# Side-chain choices for a minibinder against a bacterial toxin

The target is a bacterial toxin, or possibly one domain of it.

Target sequence: MPKFLWSIEKNRALKEHSDRHICFEDIVAGIDAGGLLDDIEHPNFEKYPNQRILVVAFSGYVYAVPYIQEADGSLFLKTAFPSRRLRRIYLPGEDHDEET

Starting binder: MTVREQLYSLENGFHLRWLKRLLSPEDFRRVEAVFARLPTFEAKHRMLRAVSSSRDMEAAIAAAEAQ

A model of the two together, with the target as the first chain:
Amino acid sequence: MPKFLWSIEKNRALKEHSDRHICFEDIVAGIDAGGLLDDIEHPNFEKYPNQRILVVAFSGYVYAVPYIQEADGSLFLKTAFPSRRLRRIYLPGEDHDEET
Amino acid sequence: MTVREQLYSLENGFHLRWLKRLLSPEDFRRVEAVFARLPTFEAKHRMLRAVSSSRDMEAAIAAAEAQ
């Protein structure tokens, strides 16, 4: 299991203002429960040349989690947001009853 | 083990469990056989993703066996 780091301020903002009130502890719990689906290149290389994205299943949703790998191998998590597109790509046979 | 290998190893675990739920025991054993002979975490990941993303999993398993 890699070491995960994040901004305390960003984590608070996610808890308070994101649509699902996701936090980085939830993301880590999802990975620890075996919900890491992929690790992909950031689609906007020009703006984010050193970022990649973890694809994480948690609590019926799939999250995109942009991160930077630190020199010591730690993964600094930048943000987290749910993606229906990633859910369709990585879990194509799963029931989507929990829409909203 | 590198961070990339650690990530692939975690991802492979998910896709094996996912495919075990979706496939017959016979077809899952075929996936396991291909998995066992592939040399790297990355090669294993590419194979599992190819099978799990396919509209025809039996055809994808056969293609992986032919590689």
């Amino acid at each position: 299991m890699p070491k995960f780091l994040w901004s305390i301020e960003k984590n608070r903002a996610l808890k308070e203002h994101s649509d699902r009130h996701i936090c980085f502890e939830d993301i880590v719990a999802g990975i620890d429960a075996g919900g890491l689906l992929d690790d992909i290149e950031h689609p906007n290389f020009e703006k984010y040349p050193n970022q990649r994205i973890l694809v994480v299943a948690f609590s019926g949703y799939v999250y995109a989690v942009p991160y930077i790998q630190e020199a010591d191998g730690s993964l600094f998590l930048k943000t987290a947001f749910p993606s229906r597109r990633l859910r369709r790509i990585y879990l194509p046979g799963e029931d989507h009853d929990e829409e909203t | 083990m590198t961070v990339r290998e650690q990530l692939y190893s975690l991802e492979n675990g998910f896709h094996l469990r996912w495919l075990k739920r979706l496939l017959s025991p016979e077809d899952f054993r075929r996936v396991e056989a291909v998995f066992a002979r592939l040399p790297t975490f990355e090669a294993k990941h590419r194979m599992l993703r190819a099978v799990s993303s396919s509209r025809d999993m039996e055809a994808a398993i056969a293609a992986a066996e032919a590689q």

All structures and binding outcomes here are computed predictions, with no measured affinities behind them.

## Helix 1 along target residues 34–39, and helix 3 beside target Y90

The first variant changes L to A at position 7 of the binder, where leucine rests against target L36, D39, L54 and L75. Predicted binding is greatly reduced relative to the template (the best design so far, here the start). No reliable bound arrangement emerges. Alanine is probably too short to cover this mostly hydrophobic patch.

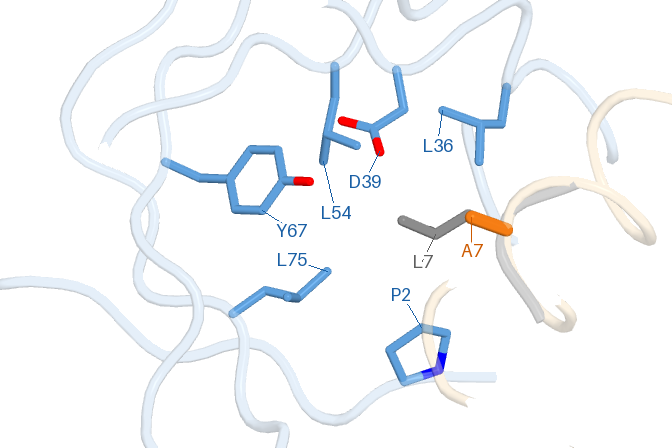
L to A at position 7, overlaid on the template's pose, with the old side chain gray, the new one orange and target residues including L36, L54 and L75 blue. These views use one predicted model apiece and draw its polar contacts as dashes; a bond that most other predictions lack is treated as absent in the text.

Next, L to I at position 7 is paired with R to Y at position 49. The leucine covers that same patch, while the arginine, on helix 3, touches target Y90. The pair underperforms badly in silico and cannot be placed with confidence. Isoleucine's branching near the backbone may fit poorly, but either substitution could be responsible.

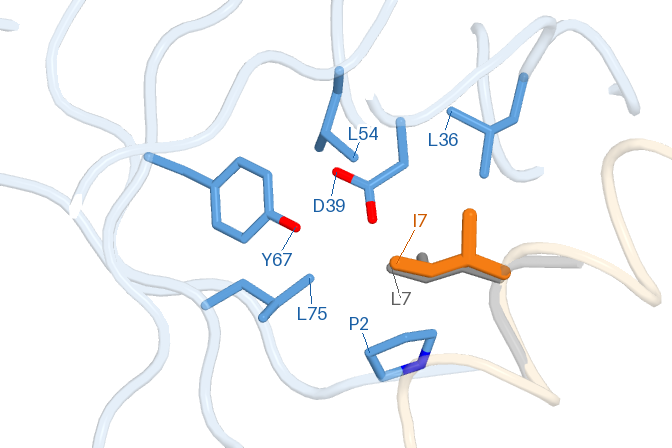
L to I at position 7, overlaid on the template's pose near target L36, L54 and L75.

R to D at position 4 comes with R to V at position 49. Binder R4 forms a salt bridge with target D39, although it also lies near target R52, and binder R49 meets target Y90. The calculation strongly disfavors the combination and gives no dependable complex. Repulsion from target D39 is a plausible contributor.

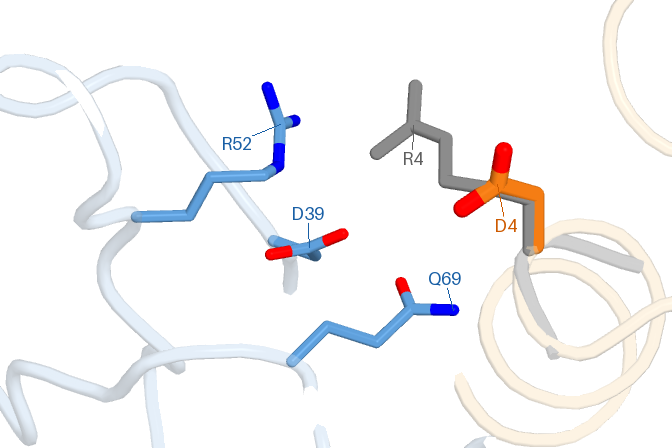
R to D at position 4, overlaid on the template's pose near target D39, R52 and Q69.

Another variant combines E to L at position 11 with F to E at position 14. Binder E11 lies against target L36, L37 and the like-charged D38, and hydrogen-bonds to the backbone of target D39. Binder F14 contacts target L37 and L91. Together the substitutions are predicted to be very damaging, and the docking is uncertain. Losing the hydrogen bond or putting a charge between leucines could each be costly.

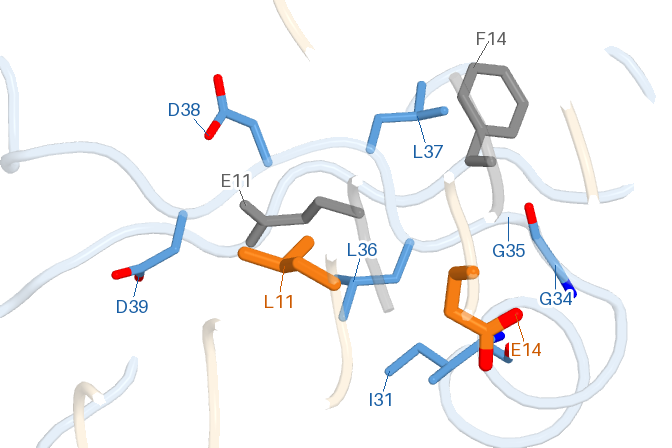
E to L at position 11 and F to E at position 14, with target L36, L37, D38 and D39.

E to Y at position 11 replaces the same backbone-bonded glutamate on its own. This is predicted to diminish binding sharply. There is no trustworthy pose to inspect, but the ring may be too bulky so close to the target strand.

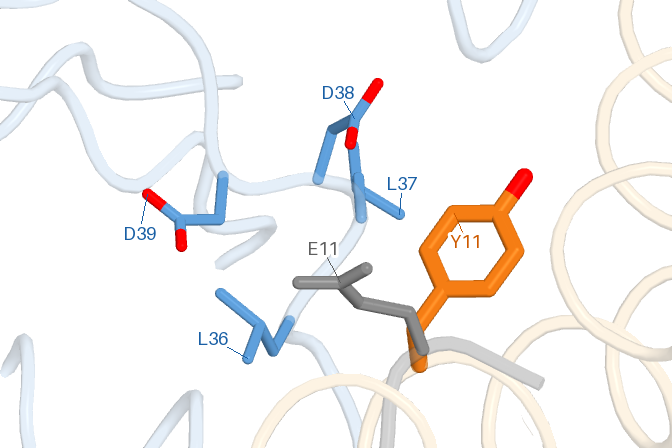
E to Y at position 11, beside target L36, L37, D38 and D39.

L to W at position 10 alters a residue that leans on target L36. Predicted binding is much reduced, with no well-defined complex. Both side chains are hydrophobic, so size or shape is the likelier problem.

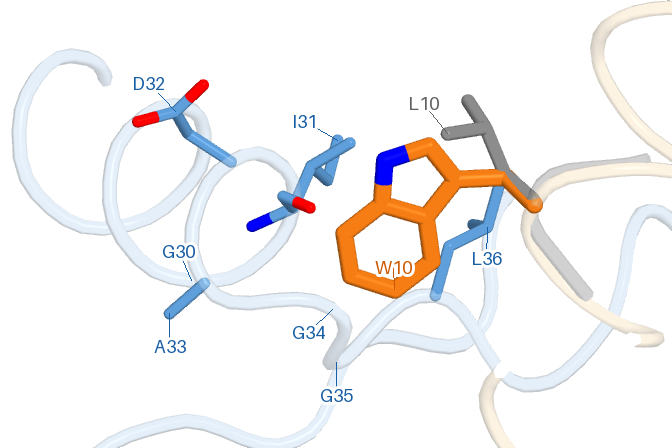
L to W at position 10, overlaid on the template's pose near target G34, G35 and L36.

Q to R at position 6 accompanies H to Y at position 15. The glutamine only grazes target M1 and P2, while the histidine hydrogen-bonds to the backbone of target L37. This variant is heavily disfavored by the calculation, and its placement is unresolved. Loss of the histidine's bond may matter, though the two effects cannot be separated.

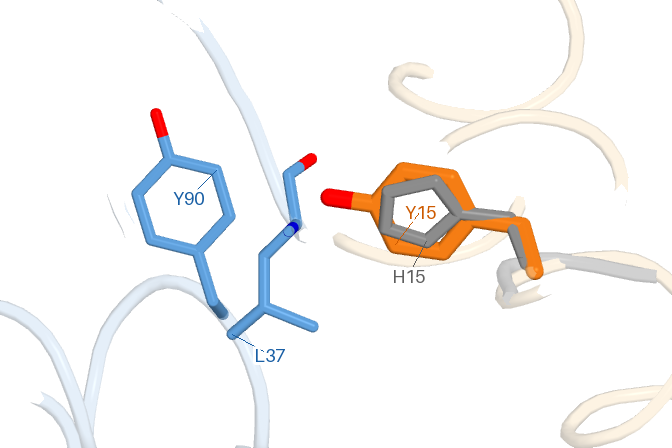
H to Y at position 15, overlaid on the template's pose near target L37 and Y90.

R to D at position 4 now appears with E to S at position 11. Both original residues engage target D39, through its side chain and backbone respectively. The variant underperforms in silico. Binder D4 sits near target D39, where it probably meets repulsion, and binder S11 hydrogen-bonds to the backbone of target L37. A small residue thus seems to fit at position 11, although its own effect is unknown.

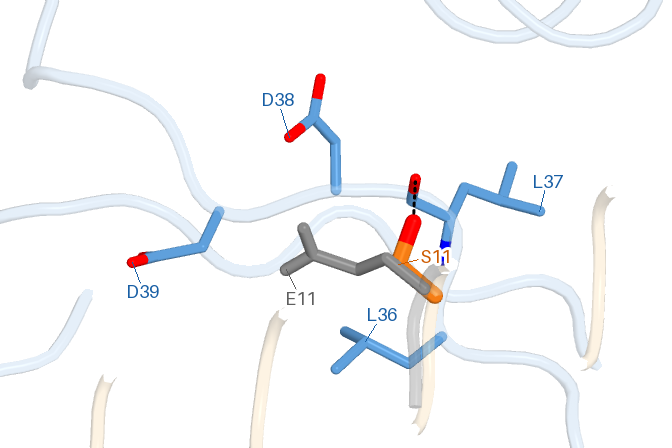
E to S at position 11, with target L36, L37, D38 and D39.

H to D at position 15 changes only the histidine that bonds to the backbone of target L37. The substitution is predicted to be severely damaging, leaving no convincing binding mode. If histidine donates its hydrogen bond to a carbonyl, a charged aspartate could not take over.

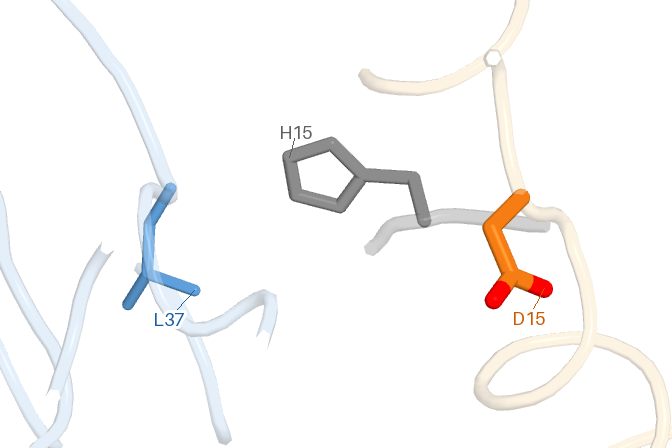
H to D at position 15, overlaid on the template's pose beside target L37.

R to S at position 17 is combined with R to W at position 49. The first arginine bonds to the backbone of target G34, and the second touches target Y90. Predicted binding is steeply reduced. Without a reliable structure, the contacts cannot say which substitution is at fault.

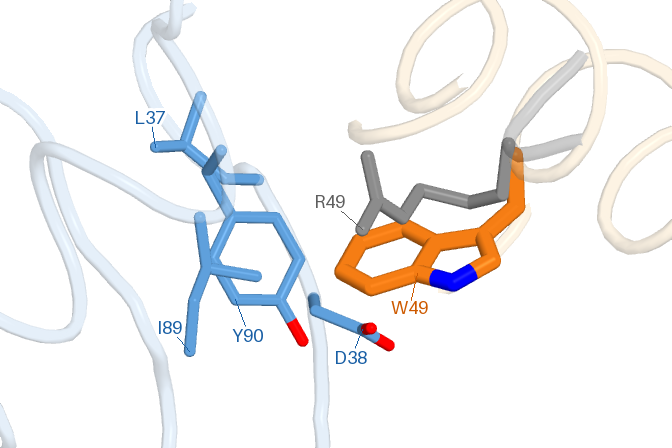
R to W at position 49, overlaid on the template's pose near target D38, I89 and Y90.

S to T at position 53 changes a helix 3 residue with no consistent target contact. Predicted binding is improved, and this variant becomes the template. Binder T53 reaches target I89 and Y90, probably because its extra methyl group spans a small gap to these hydrophobic side chains.

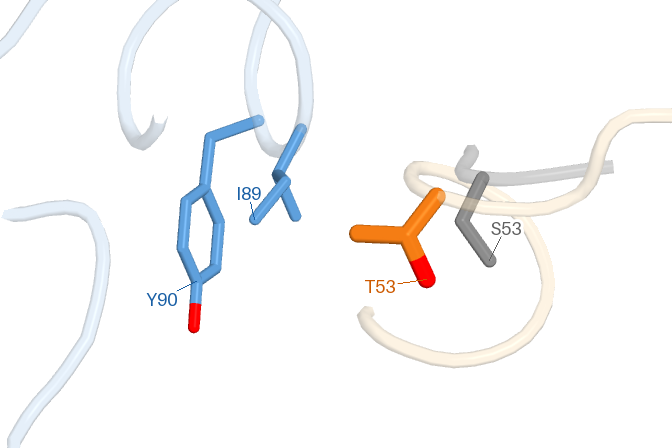
S to T at position 53, with target I89 and Y90.

## Helix 1 facing target L37 and the L91–E94 loop

With T53 in place, Q to M at position 6 joins F to T at position 14. Here the glutamine bonds to the backbone of target M1, and the phenylalanine contacts target L37 and L91. The pair is strongly disfavored by the calculation, which settles on no clear pose. Threonine may be too small to span both leucines, but the glutamine's loss could also count.

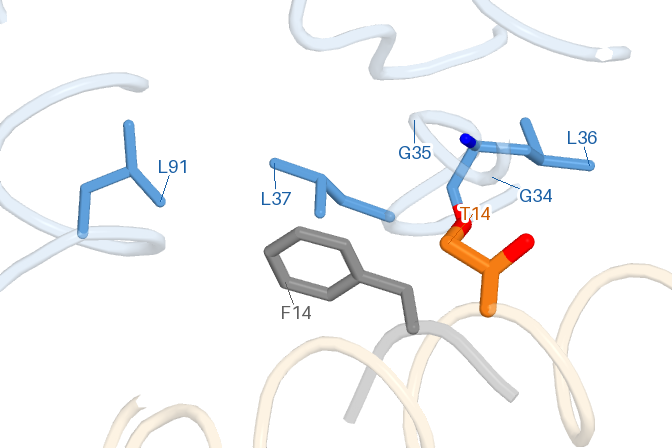
F to T at position 14, near target G35, L37 and L91.

E to K at position 11 comes with R to W at position 21. The glutamate sits near target D38 and D39, bonding to the latter's backbone, while the arginine has no regular partner. Predicted binding is greatly reduced. Binder K11 does form a salt bridge with target D38, but binder W21 makes no lasting contact and binder L7 loses touch with target D39. Lysine may crowd the site despite its complementary charge, though it is not tested alone.

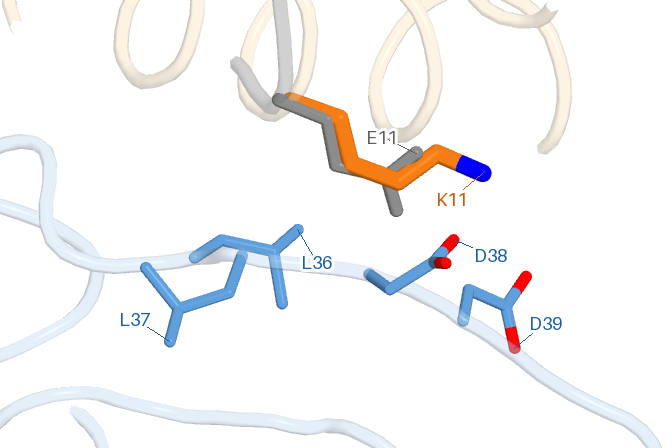
E to K at position 11, beside target L36, L37, D38 and D39.

W to R at position 18 replaces a ring lying against target L91 and E94. This is predicted to boost binding substantially, so R18 joins T53 in the template. The arginine keeps the contact with target L91, hydrogen-bonds to the backbone of target P92 and forms a salt bridge with target E94. Its long hydrocarbon stem and charged tip seem to suit this mixed surface, even though binder R49 and T53 no longer press against target Y90 and I89, respectively.

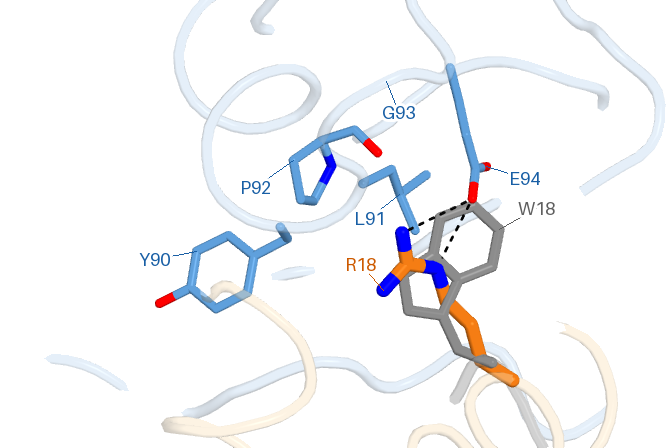
W to R at position 18, with target L91, P92 and E94.

## The two ends of helix 1

V to N at position 3 changes a residue nestled among target P2, Q69 and G73. The variant underperforms by a wide margin in silico. Asparagine finds no stable partner and the binder shifts. Binder Q6 and L7 lose target P2, and Q6 also loses its bond to target M1. The nonpolar valine probably helps seat this end of the helix.

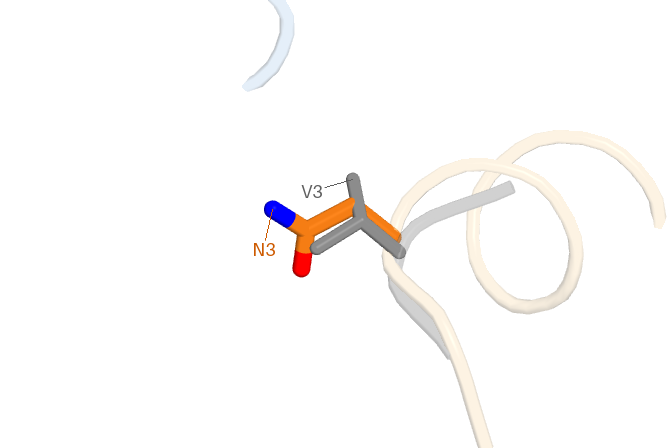
V to N at position 3, with the template binder overlaid on the new pose and no target residue near enough to draw.

At the other end, R to Y at position 18 is paired with R to H at position 21. Both arginines form salt bridges with target E94 in this template, and binder R18 also engages target L91 and P92. Predicted binding is reduced. The tyrosine touches target L91 and E94 and bonds to the backbone of target G93, while the histidine has no persistent contact. Binder L22, R49 and T53 gain packing, but apparently too little to offset the lost charge pairing.

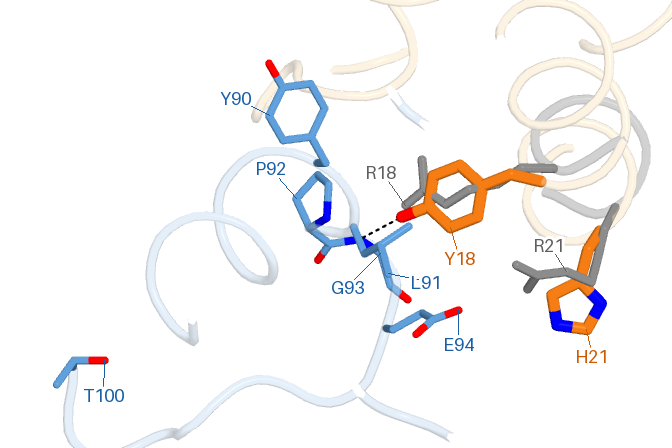
R to Y at position 18 and R to H at position 21, near target L91, P92, G93 and E94.

## The central surface around target G34 and D38

E to L at position 11, now made alone, replaces the glutamate that contacts target L36, L37 and D38 and bonds to the target's D39 backbone. It is predicted to be highly damaging. Leucine touches only target L36 and D38. It likely keeps bulk against a polar strand without supplying a compensating hydrogen bond.

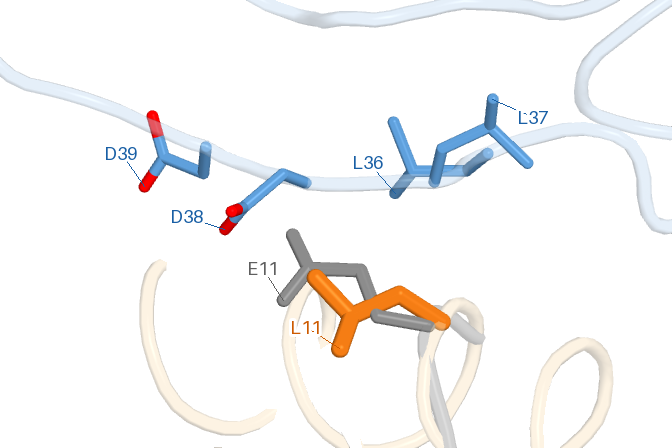
E to L at position 11, with target L36, L37, D38 and D39.

R to K at position 17 exchanges the arginine bonded to the backbone of target G34. Predicted binding is essentially unchanged, and the template keeps R17. Lysine holds no regular contact, and binder Q6 loses target P2, but binder F14 and R49 gain packing against target G34 and Y90, respectively. The arginine's hydrogen bond therefore looks dispensable or easily offset.

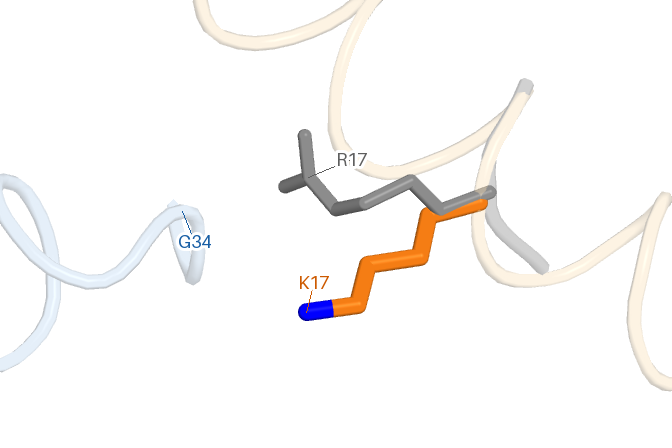
R to K at position 17, beside target G34.

E to A at position 11 is combined with R to K at position 49. The glutamate bonds to the target backbone close to the acidic target residues D38 and D39. The arginine here forms a salt bridge with target D38 and a hydrogen bond with target Y90. This variant outperforms the template in silico, and both substitutions are kept. Binder A11 fits against target L36 and L37, while binder K49 retains both polar interactions and also packs against their partners. Relief of charge repulsion without added bulk may help, as may the lysine's fit, but neither is isolated.

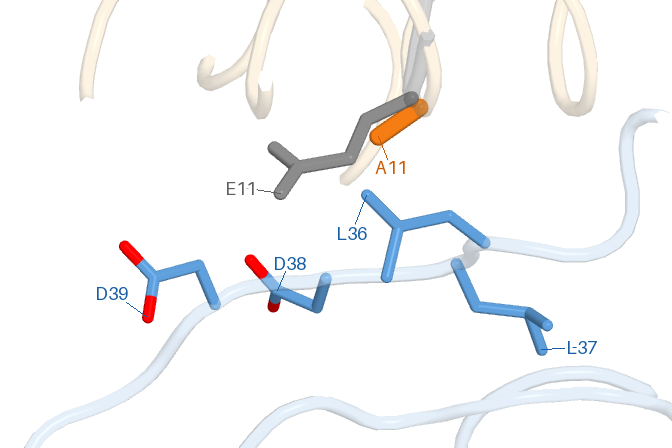
E to A at position 11, with target L36, L37, D38 and D39.

## The whole interface

The best design overall carries A11, R18, K49 and T53. Its predicted binding is greatly improved over the start, and its interface is modelled with confidence.

Final binder: MTVREQLYSLANGFHLRRLKRLLSPEDFRRVEAVFARLPTFEAKHRMLKAVSTSRDMEAAIAAAEAQ

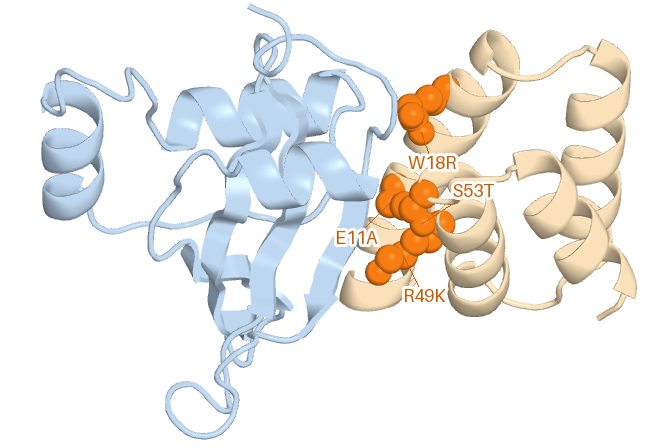
The final complex, with the target pale blue, the binder pale orange and the side chains that differ from the start as orange spheres.

The predictions favor a closely fitted hydrophobic face on helix 1: binder V3 by target Q69 and L75, L7 on target L36, L54 and L75, L10 on target L36, and F14 between target L37 and L91. Binder H15 adds a hydrogen bond to the target backbone, and on helix 3, threonine is preferred to serine at position 53, beside target I89 and Y90.

Around that core, the favored design meets acidic groups with positive charge: binder R4 at target D39, K49 at target D38, and R18 and R21 at target E94. Position 17 accepts arginine or lysine. Position 11 does best with a small alanine, at least alongside K49.

The calculations argue against shrinking binder L7, enlarging L10 to tryptophan, or placing asparagine at position 3, aspartate at 15, or leucine or tyrosine at 11. Acidic residues at positions 4 and 14 also look unfavorable, though that evidence comes only from paired substitutions.